The target is a DUF503 domain-containing protein from Bacillota.

Target sequence: MGVRSKTVFVGVLTVELFCHAAMSLKDKRRVLRSLLDRLRGRYNVACAEVDGHDRWQVATIGIASVSNSANHLQDLLAGVLRFIQSSVELEVMDHQVEIW

Starting minibinder sequence: MRDLTEEELIGIAEIIAVAMAEAKSPEERREKREAYKEVLEEHGEALFEGKTEEEQERFAREIAEKARRRLEERRAQ

Predicted structure:
């Protein structure tokens, strides 16, 4: 046990997505809203879309949770990532997981 | 030791998720992580106090503001 007496851990998952099935910006927003709603309903996480991409088919979403268990956060975020990767409307281009 | 309530998670986690996803470089991401970690270590025990949803949102905004000030102080030097 090399871990200090830490009581708060933060888990962060950042995902870059390509909405290959979207035919318009409206389509992309619908697909992402549906994804975020499903994540919030299925997992104990906060999530939000971050704007700023030049290509309208590209989106970045941030997902986070705070817990007193680092292992819980790792399992939770791995489950979230697998759920996103199973989408037929979206392709995961990149992701980054942090526990701090 | 207990798990956080859903209400305690929403306010702070959403702010952190956005801030981290907005980082444009590995260095900016590390700076944001350090700032949020420092503020949470100073105020983290308050996360586990019973709070209303309104109190949690106010606390989350205070955490975010303190983290922004830490980042500004580092850049202003």
């Amino acid at each position: 046990m090399g871990v200090r007496s830490k009581t708060v851990f933060v888990g962060v998952l950042t995902v870059e997505l390509f909405c290959h099935a979207a035919m318009s910006l409206k389509d992309k927003r619908r697909v992402l809203r549906s994804l975020l709603d499903r994540l919030r309903g299925r997992y104990n996480v906060a999530c939000a879309e971050v704007d700023g991409h030049d290509r309208w088919q590209v989106a970045t979403i941030g997902i986070a949770s705070v817990s007193n268990s680092a292992n819980h956060l790792q399992d939770l975020l791995a489950g979230v990532l697998r759920f996103i990767q199973s989408s037929v409307e979206l392709e995961v281009m990149d992701h980054q997981v942090e526990i701090w | 030791m207990r798990d956080l309530t859903e209400e305690e998670l929403i306010g702070i986690a959403e702010i952190i998720a956005v801030a981290m996803a907005e980082a444009k470089s590995p260095e900016e991401r590390r700076e944001k992580r350090e700032a949020y970690k420092e503020v949470l270590e100073e105020h983290g025990e308050a996360l586990f106090e019973g709070k209303t949803e309104e109190e949690q949102e106010r606390f989350a905004r205070e955490i975010a503001e303190k983290a922004r000030r830490r980042l500004e102080e580092r850049r202003a030097q």

All structures and binding outcomes here are computed predictions, and none has been tested by experiment.

## Candidate 1: I16L and F48A

The I16L/F48A form of the binder is predicted to grip the target far less tightly than the starting design. Ile16, in the binder's first helix, rests against target Val10 and Trp100, while Phe48, in the second, covers target Thr7 and Val8. The mutant cannot be placed reliably. Leucine rearranges a hydrophobic side chain and alanine removes a whole ring, but either could be responsible.

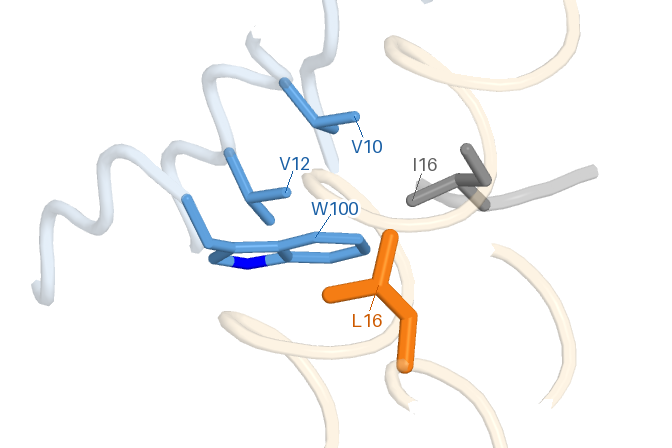
I16L, overlaid on the earlier pose, is shown near Val10, Val12 and Trp100, with the old side chain gray, the new one orange and target residues blue. These views use one predicted model apiece and draw its polar contacts as dashes; a bond that most other predictions lack is treated as absent in the text.

## Candidate 2: M1H and I10Y

If M1H and I10Y are introduced, predicted binding stays about the same. The binder's Met1 has no lasting contact, whereas His1 meets target Ser69. Ile10 grazes target Ala46, and Tyr10 grazes Arg40 instead. Binder Leu9 also loses target Val66. These look like peripheral exchanges, and the starting design stays.

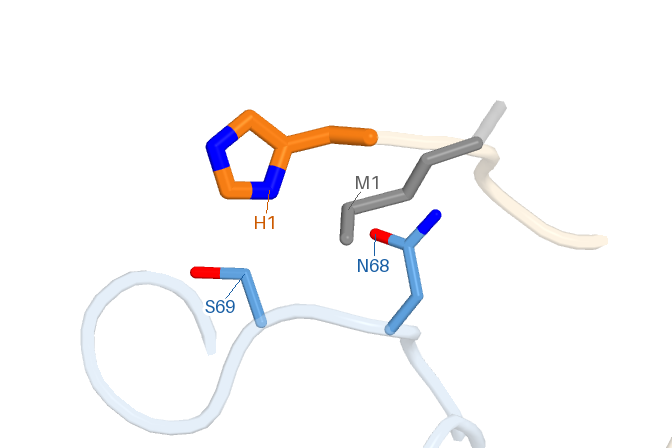
M1H is shown near target Asn68 and Ser69, with the old binder overlaid on the new pose.

## Candidate 3: Y36E and K37R

I'd call Y36E with K37R a heavy loser for predicted binding. Tyr36 and Lys37, in the binder's second helix, both lean on target Trp100, with Lys37 also near the like-charged target Lys6. The mutant has no dependable pose. Arginine keeps the positive charge, but glutamate replaces an aromatic ring with an acid, plausibly a poor partner for tryptophan.

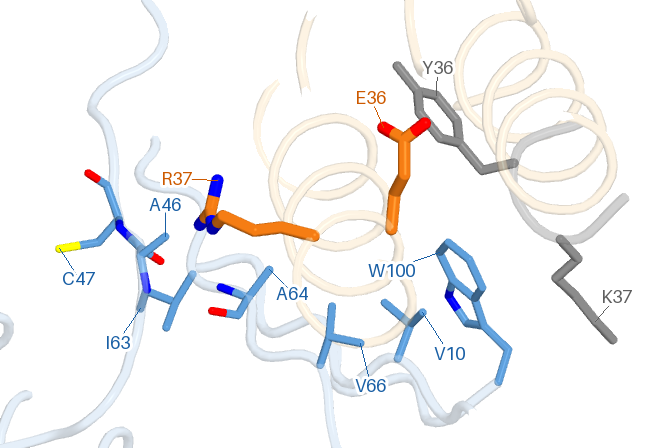
Y36E and K37R are overlaid on the earlier pose, with target residues including Val10, Val66 and Trp100.

## Candidate 4: A17I and F48Y

Against the best design so far, A17I with F48Y likely loses on binding by a wide margin. Binder Ala17 lies against the target strand at Gly62, Ile63 and Ala64, where a branched isoleucine may not fit. Tyrosine adds a hydroxyl to the ring beside target Thr7 and Val8. No trustworthy placement emerges, so both explanations remain guesses.

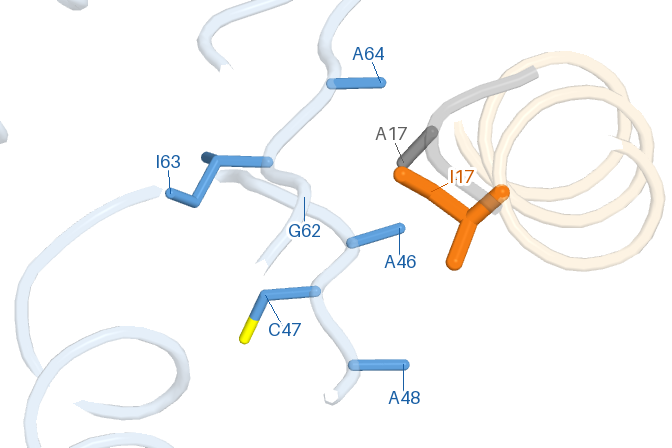
A17I is shown beside target Ala46 to Ala48 and Gly62 to Ala64.

## Candidate 5: E22S and Y36D

Computationally, the binder carrying E22S and Y36D binds much less favorably than the best design so far. Its position on the target is uncertain. Serine shortens the side chain that touches target Val50, and aspartate removes the ring beside target Trp100. Both acids tried at binder position 36 accompany large losses, suggesting that the ring matters, though neither is tested alone.

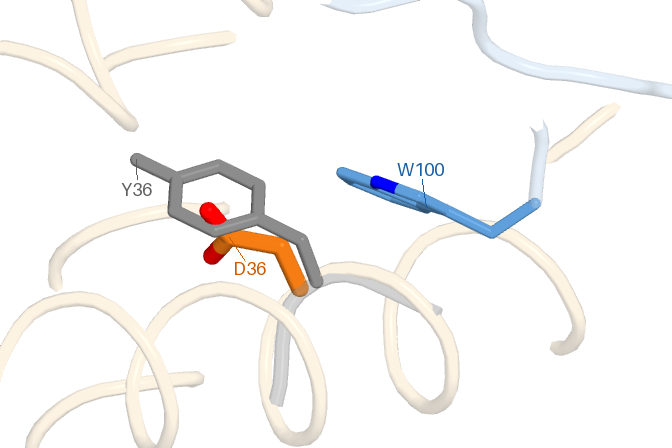
Y36D is overlaid on the earlier pose beside target Trp100.

## Candidate 6: I16A and A64V

Next come I16A and A64V, and the predicted call is enhanced binding. Binder Ala16 keeps target Trp100 but gives up Val10. In the third helix, the binder's Ala64 has no stable contact, whereas Val64 nestles against target Asn44, Val45, Ser65 and Val66.

The pose shifts as well. Binder Leu40 gains target Val10 and Trp100, and Glu41 gains Lys6, while binder Leu9, Ala13 and Leu47 lose target Val66, Ala64 and Val8, respectively. Trimming one helix and adding hydrophobic bulk to another may let the binder settle more snugly. Both mutations are carried forward.

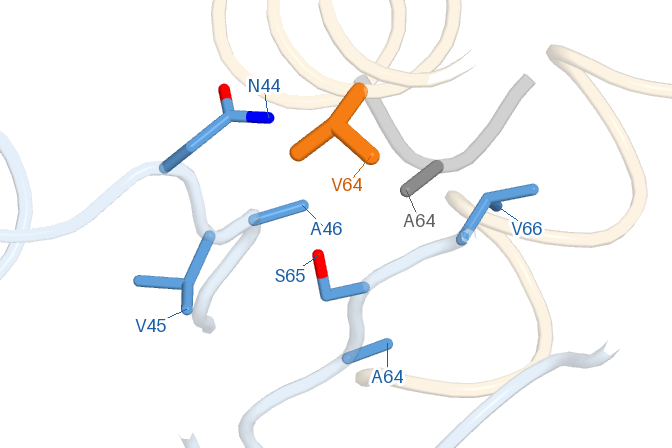
A64V is shown near target Asn44, Val45, Ser65 and Val66, with the old binder overlaid on the new pose.

## Candidate 7: E41P and E49Q

The E41P/E49Q form is expected to grip far less tightly than the best design so far. Binder Glu41 forms a salt bridge with target Lys6, and loop residue Glu49 brushes target Arg4. Neither replacement holds a contact. Two negative charges vanish beside a positive target segment, and proline, lacking a backbone NH, may also disturb the second helix.

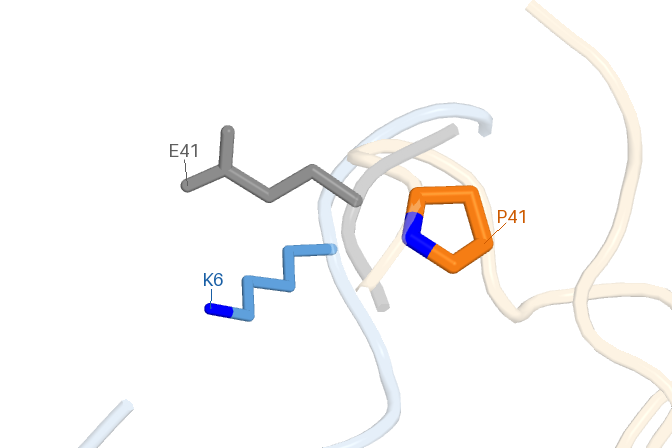
E41P is shown beside target Lys6.

## Candidate 8: L9G and E72D

If L9G and E72D are introduced, predicted binding weakens sharply. Binder Leu9 touches target Val8 in the current pose, and Glu72, in the third helix, forms a salt bridge with target Arg40. The mutant finds no convincing placement. Glycine removes a hydrophobic contact and tends to loosen helices, while aspartate keeps the charge but may fall short of Arg40.

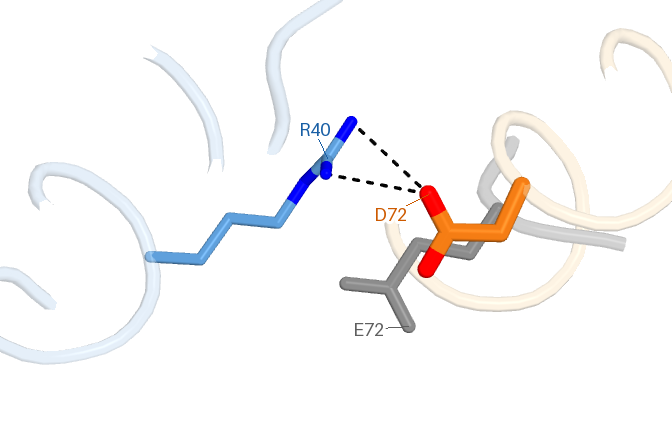
E72D is shown beside target Arg40.

## Candidate 9: E65K and E72Q

I'd call E65K with E72Q a big loser in predicted affinity. Binder position 65 only skims target Asn44, before and after. Gln72 still lies against target Arg40, but a neutral amide cannot form the salt bridge. The bridge from binder Glu41 to target Lys6 also disappears, as does a like-charge encounter between binder Arg75 and target Arg33. Together with the aspartate result, this suggests that position 72 needs both charge and reach, although the partner mutations could contribute.

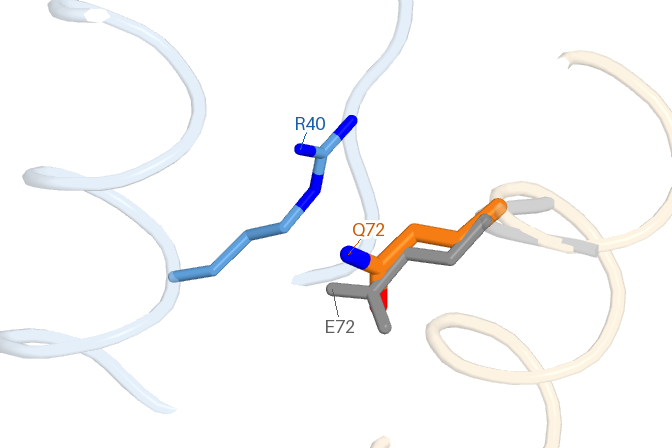
E72Q is shown next to target Arg40.

## Candidate 10: R33M and E53R

Against the best design so far, R33M with E53R likely loses badly on binding. Binder Arg33 does two jobs, pairing with target Glu98 and lying against Trp100. Methionine offers a long nonpolar chain but no charge. Binder Glu53 has a backbone hydrogen bond with target Asn68, and arginine reverses the charge there. With no reliable pose, the broken salt bridge is only a suspect.

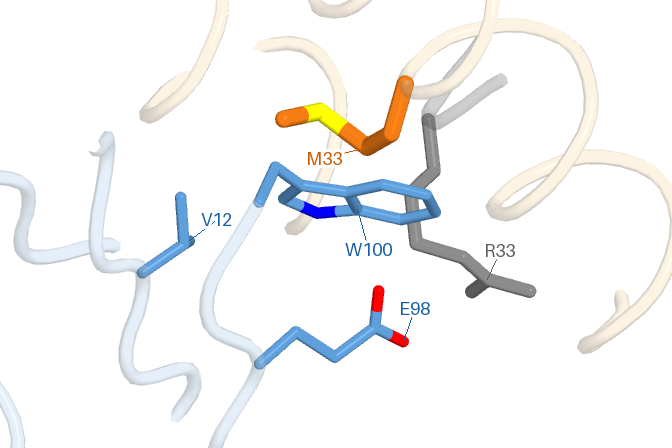
R33M is shown with target Val12, Glu98 and Trp100.

## Candidate 11: M20W and L71R

In the computation, the binder carrying M20W and L71R binds far less well than the best design so far. Its placement is unresolved. Binder Met20 fits against target Val12 and Trp100, and Leu71 covers the strand at target Ala46, Cys47 and Ala48. A rigid tryptophan may crowd the first site, while arginine brings charge to a largely nonpolar patch at the second.

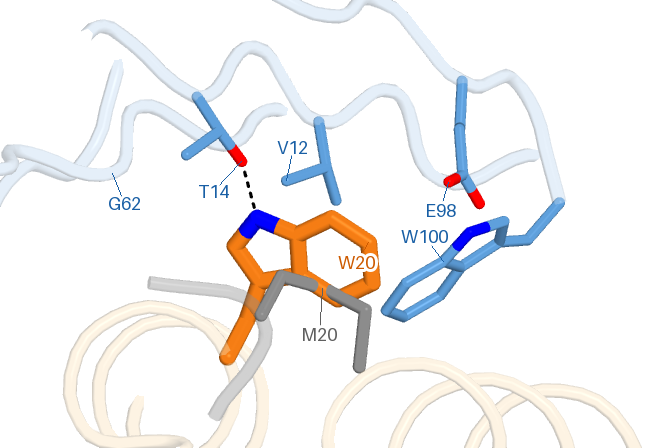
M20W is shown among target Val12, Thr14, Gly62, Glu98 and Trp100.

## Candidate 12: A17P and E45G

For A17P with E45G, the predicted call is greatly enhanced binding. In the current pose, binder Ala17 only lightly touches target residues 46 to 48 and 62 to 64. Pro17 sits more firmly on target Gly62 and Ala64. Proline usually strains a helix, but its compact ring may fill a shallow space that isoleucine could overfill.

Gly45 gives up Glu45's contact with target Lys6 and its hydrogen bonds to Thr7, merely brushing Ser5 and Thr7. Binder Glu53 and Ala60 also lose target Asn68 and Ser67, respectively. The contacts alone do not explain so large a gain. Both mutations are carried forward.

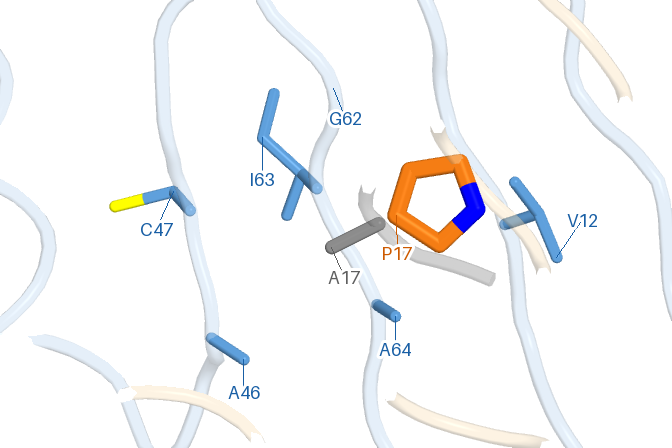
A17P is shown with target residues including Gly62, Ile63 and Ala64.

## Candidate 13: H43R and L47I

The H43R/L47I form is predicted to grip the target more tightly. Both sites are in the binder's second helix. Position 43 makes no sustained contact with either side chain, while Ile47 turns Leu47's glancing touch on target Val8 into closer packing. Branching nearer the backbone may suit that spot, though an indirect effect of Arg43 is possible. Both mutations are kept.

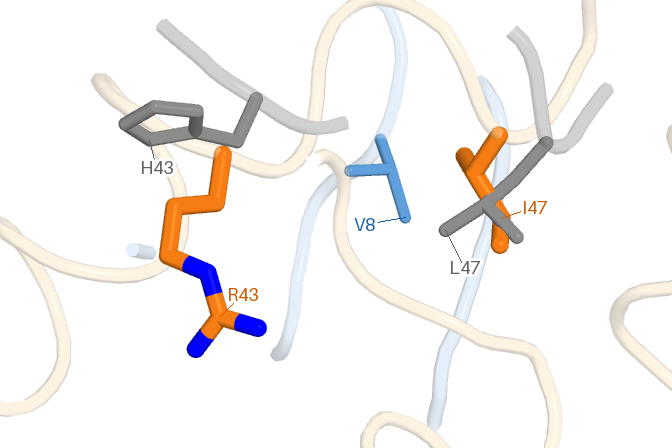
L47I and H43R are shown with target Val8.

## Candidate 14: R2S and T52S

If R2S and T52S are introduced, binding is expected to stay about the same. Both sit in binder loops and stay clear of the target before and after, which probably explains the tolerance. Binder Ile12 picks up target Val10 without an evident benefit, and neither mutation is kept.

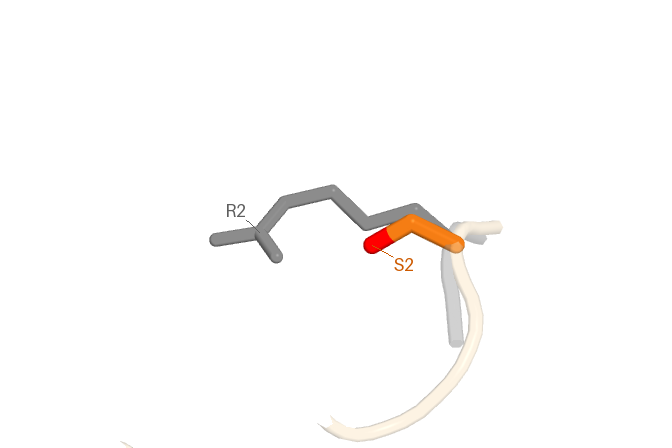
R2S is shown with no target residue close enough to draw.

## Candidate 15: I63M and V64P

I'd call I63M with V64P a major loser for modelled binding. Binder Met63 reaches target Ser65 and Val66, where Ile63 only grazes Val66. Pro64 keeps target Asn44 and Val45 and adds Ala46, but lets go of Ser65 and Val66. Elsewhere, binder Pro17, Val18 and Met20 gain contacts, while Pro17 loses target Ile63, Glu22 loses Val50 and Phe48 loses Thr7. Proline may distort the third helix, so new contacts need not mean a better fit.

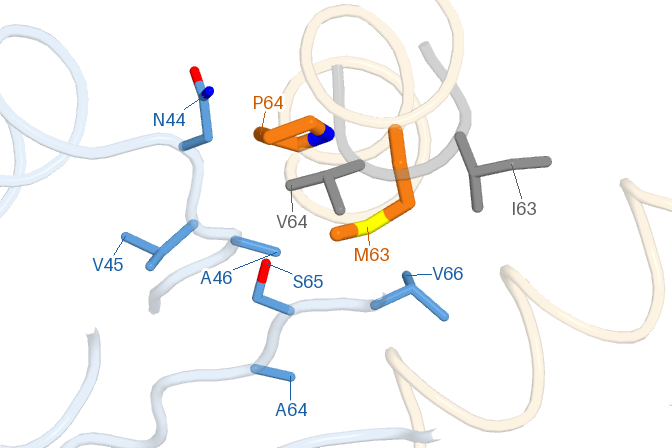
V64P and I63M are shown with target Asn44 to Ala46 and Ala64 to Val66.

## Candidate 16: E41L and A46V

Against the best design so far, E41L with A46V likely loses heavily on binding. Binder Glu41 lies against target Lys6, and Ala46 just reaches target Arg4. The mutant has no credible pose. Both mutations add hydrophobic character beside positive residues. As with E41P, removing the acid near Lys6 may contribute.

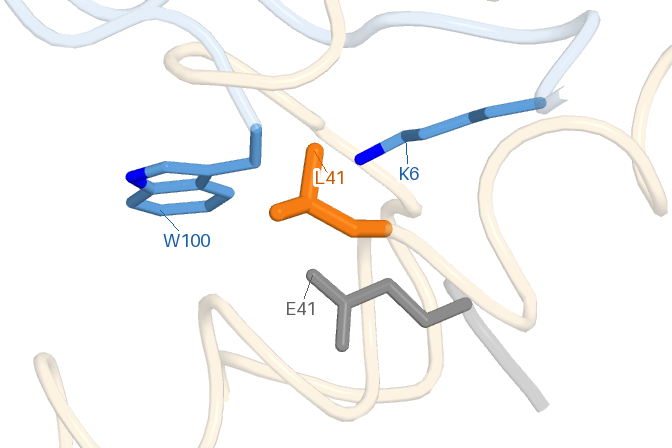
E41L is overlaid on the earlier pose with target Lys6 and Trp100.

## Candidate 17: R33A and F48H

The binder carrying R33A and F48H is computed to bind much less favorably than the best design so far. It cannot be positioned with any certainty. Ala33 can supply neither Arg33's salt bridge to target Glu98 nor its long surface against Trp100. Binder Phe48 now spans target Thr7, Val8, Ser67 and Asn68, and histidine is smaller and more polar. Every replacement tried at either position accompanies a large loss, though always with a second mutation.

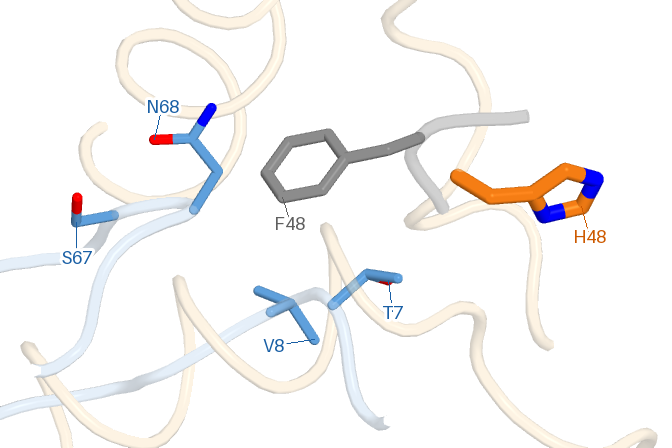
F48H is overlaid on the earlier pose among target Thr7, Val8, Ser67 and Asn68.

## The final design and what the target wants

The best design overall is candidate 13, carrying I16A, A17P, H43R, E45G, L47I and A64V. Its modelled interface is confident, and its predicted binding is far better than the starting design's.

Final sequence: MRDLTEEELIGIAEIAPVAMAEAKSPEERREKREAYKEVLEERGGAIFEGKTEEEQERFAREIVEKARRRLEERRAQ

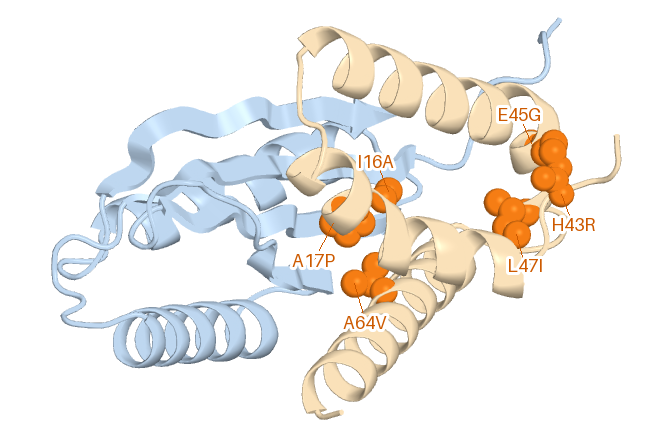
The final complex shows the target in pale blue, the binder in pale orange and side chains that differ from the start as orange spheres.

The predictions favor a closely fitted, mostly nonpolar cover over the target's strands. Target Trp100 is a hub, met by small Ala16, flexible Met20, aromatic Tyr36, aliphatic Leu40 and the long chains of Arg33 and Lys37. Compact Pro17 suits target Gly62 to Ala64. Binder Val64 fills the site by target Asn44, Val45, Ser65 and Val66, and Leu71 covers Ala46 to Ala48. Around target Val8, the preferred side chains are hydrophobic: Leu9, Ile47 and Phe48.

At the edges, the predictions favor complementary charges: binder Arg33 for target Glu98, Glu72 for Arg40, and Glu41 and Glu49 near Lys6 and Arg4. Binder loop positions 2 and 52 appear tolerant.

The changes to avoid appear to be acids at binder position 36, a charge at 71, bulky side chains at 17 or 20, replacement of Phe48, and shortening or neutralizing the salt-bridge partners. Proline depends on its site, appearing in a predicted gain at 17 and in losses at 41 and 64. Because every candidate pairs two mutations, each single-position preference remains an inference.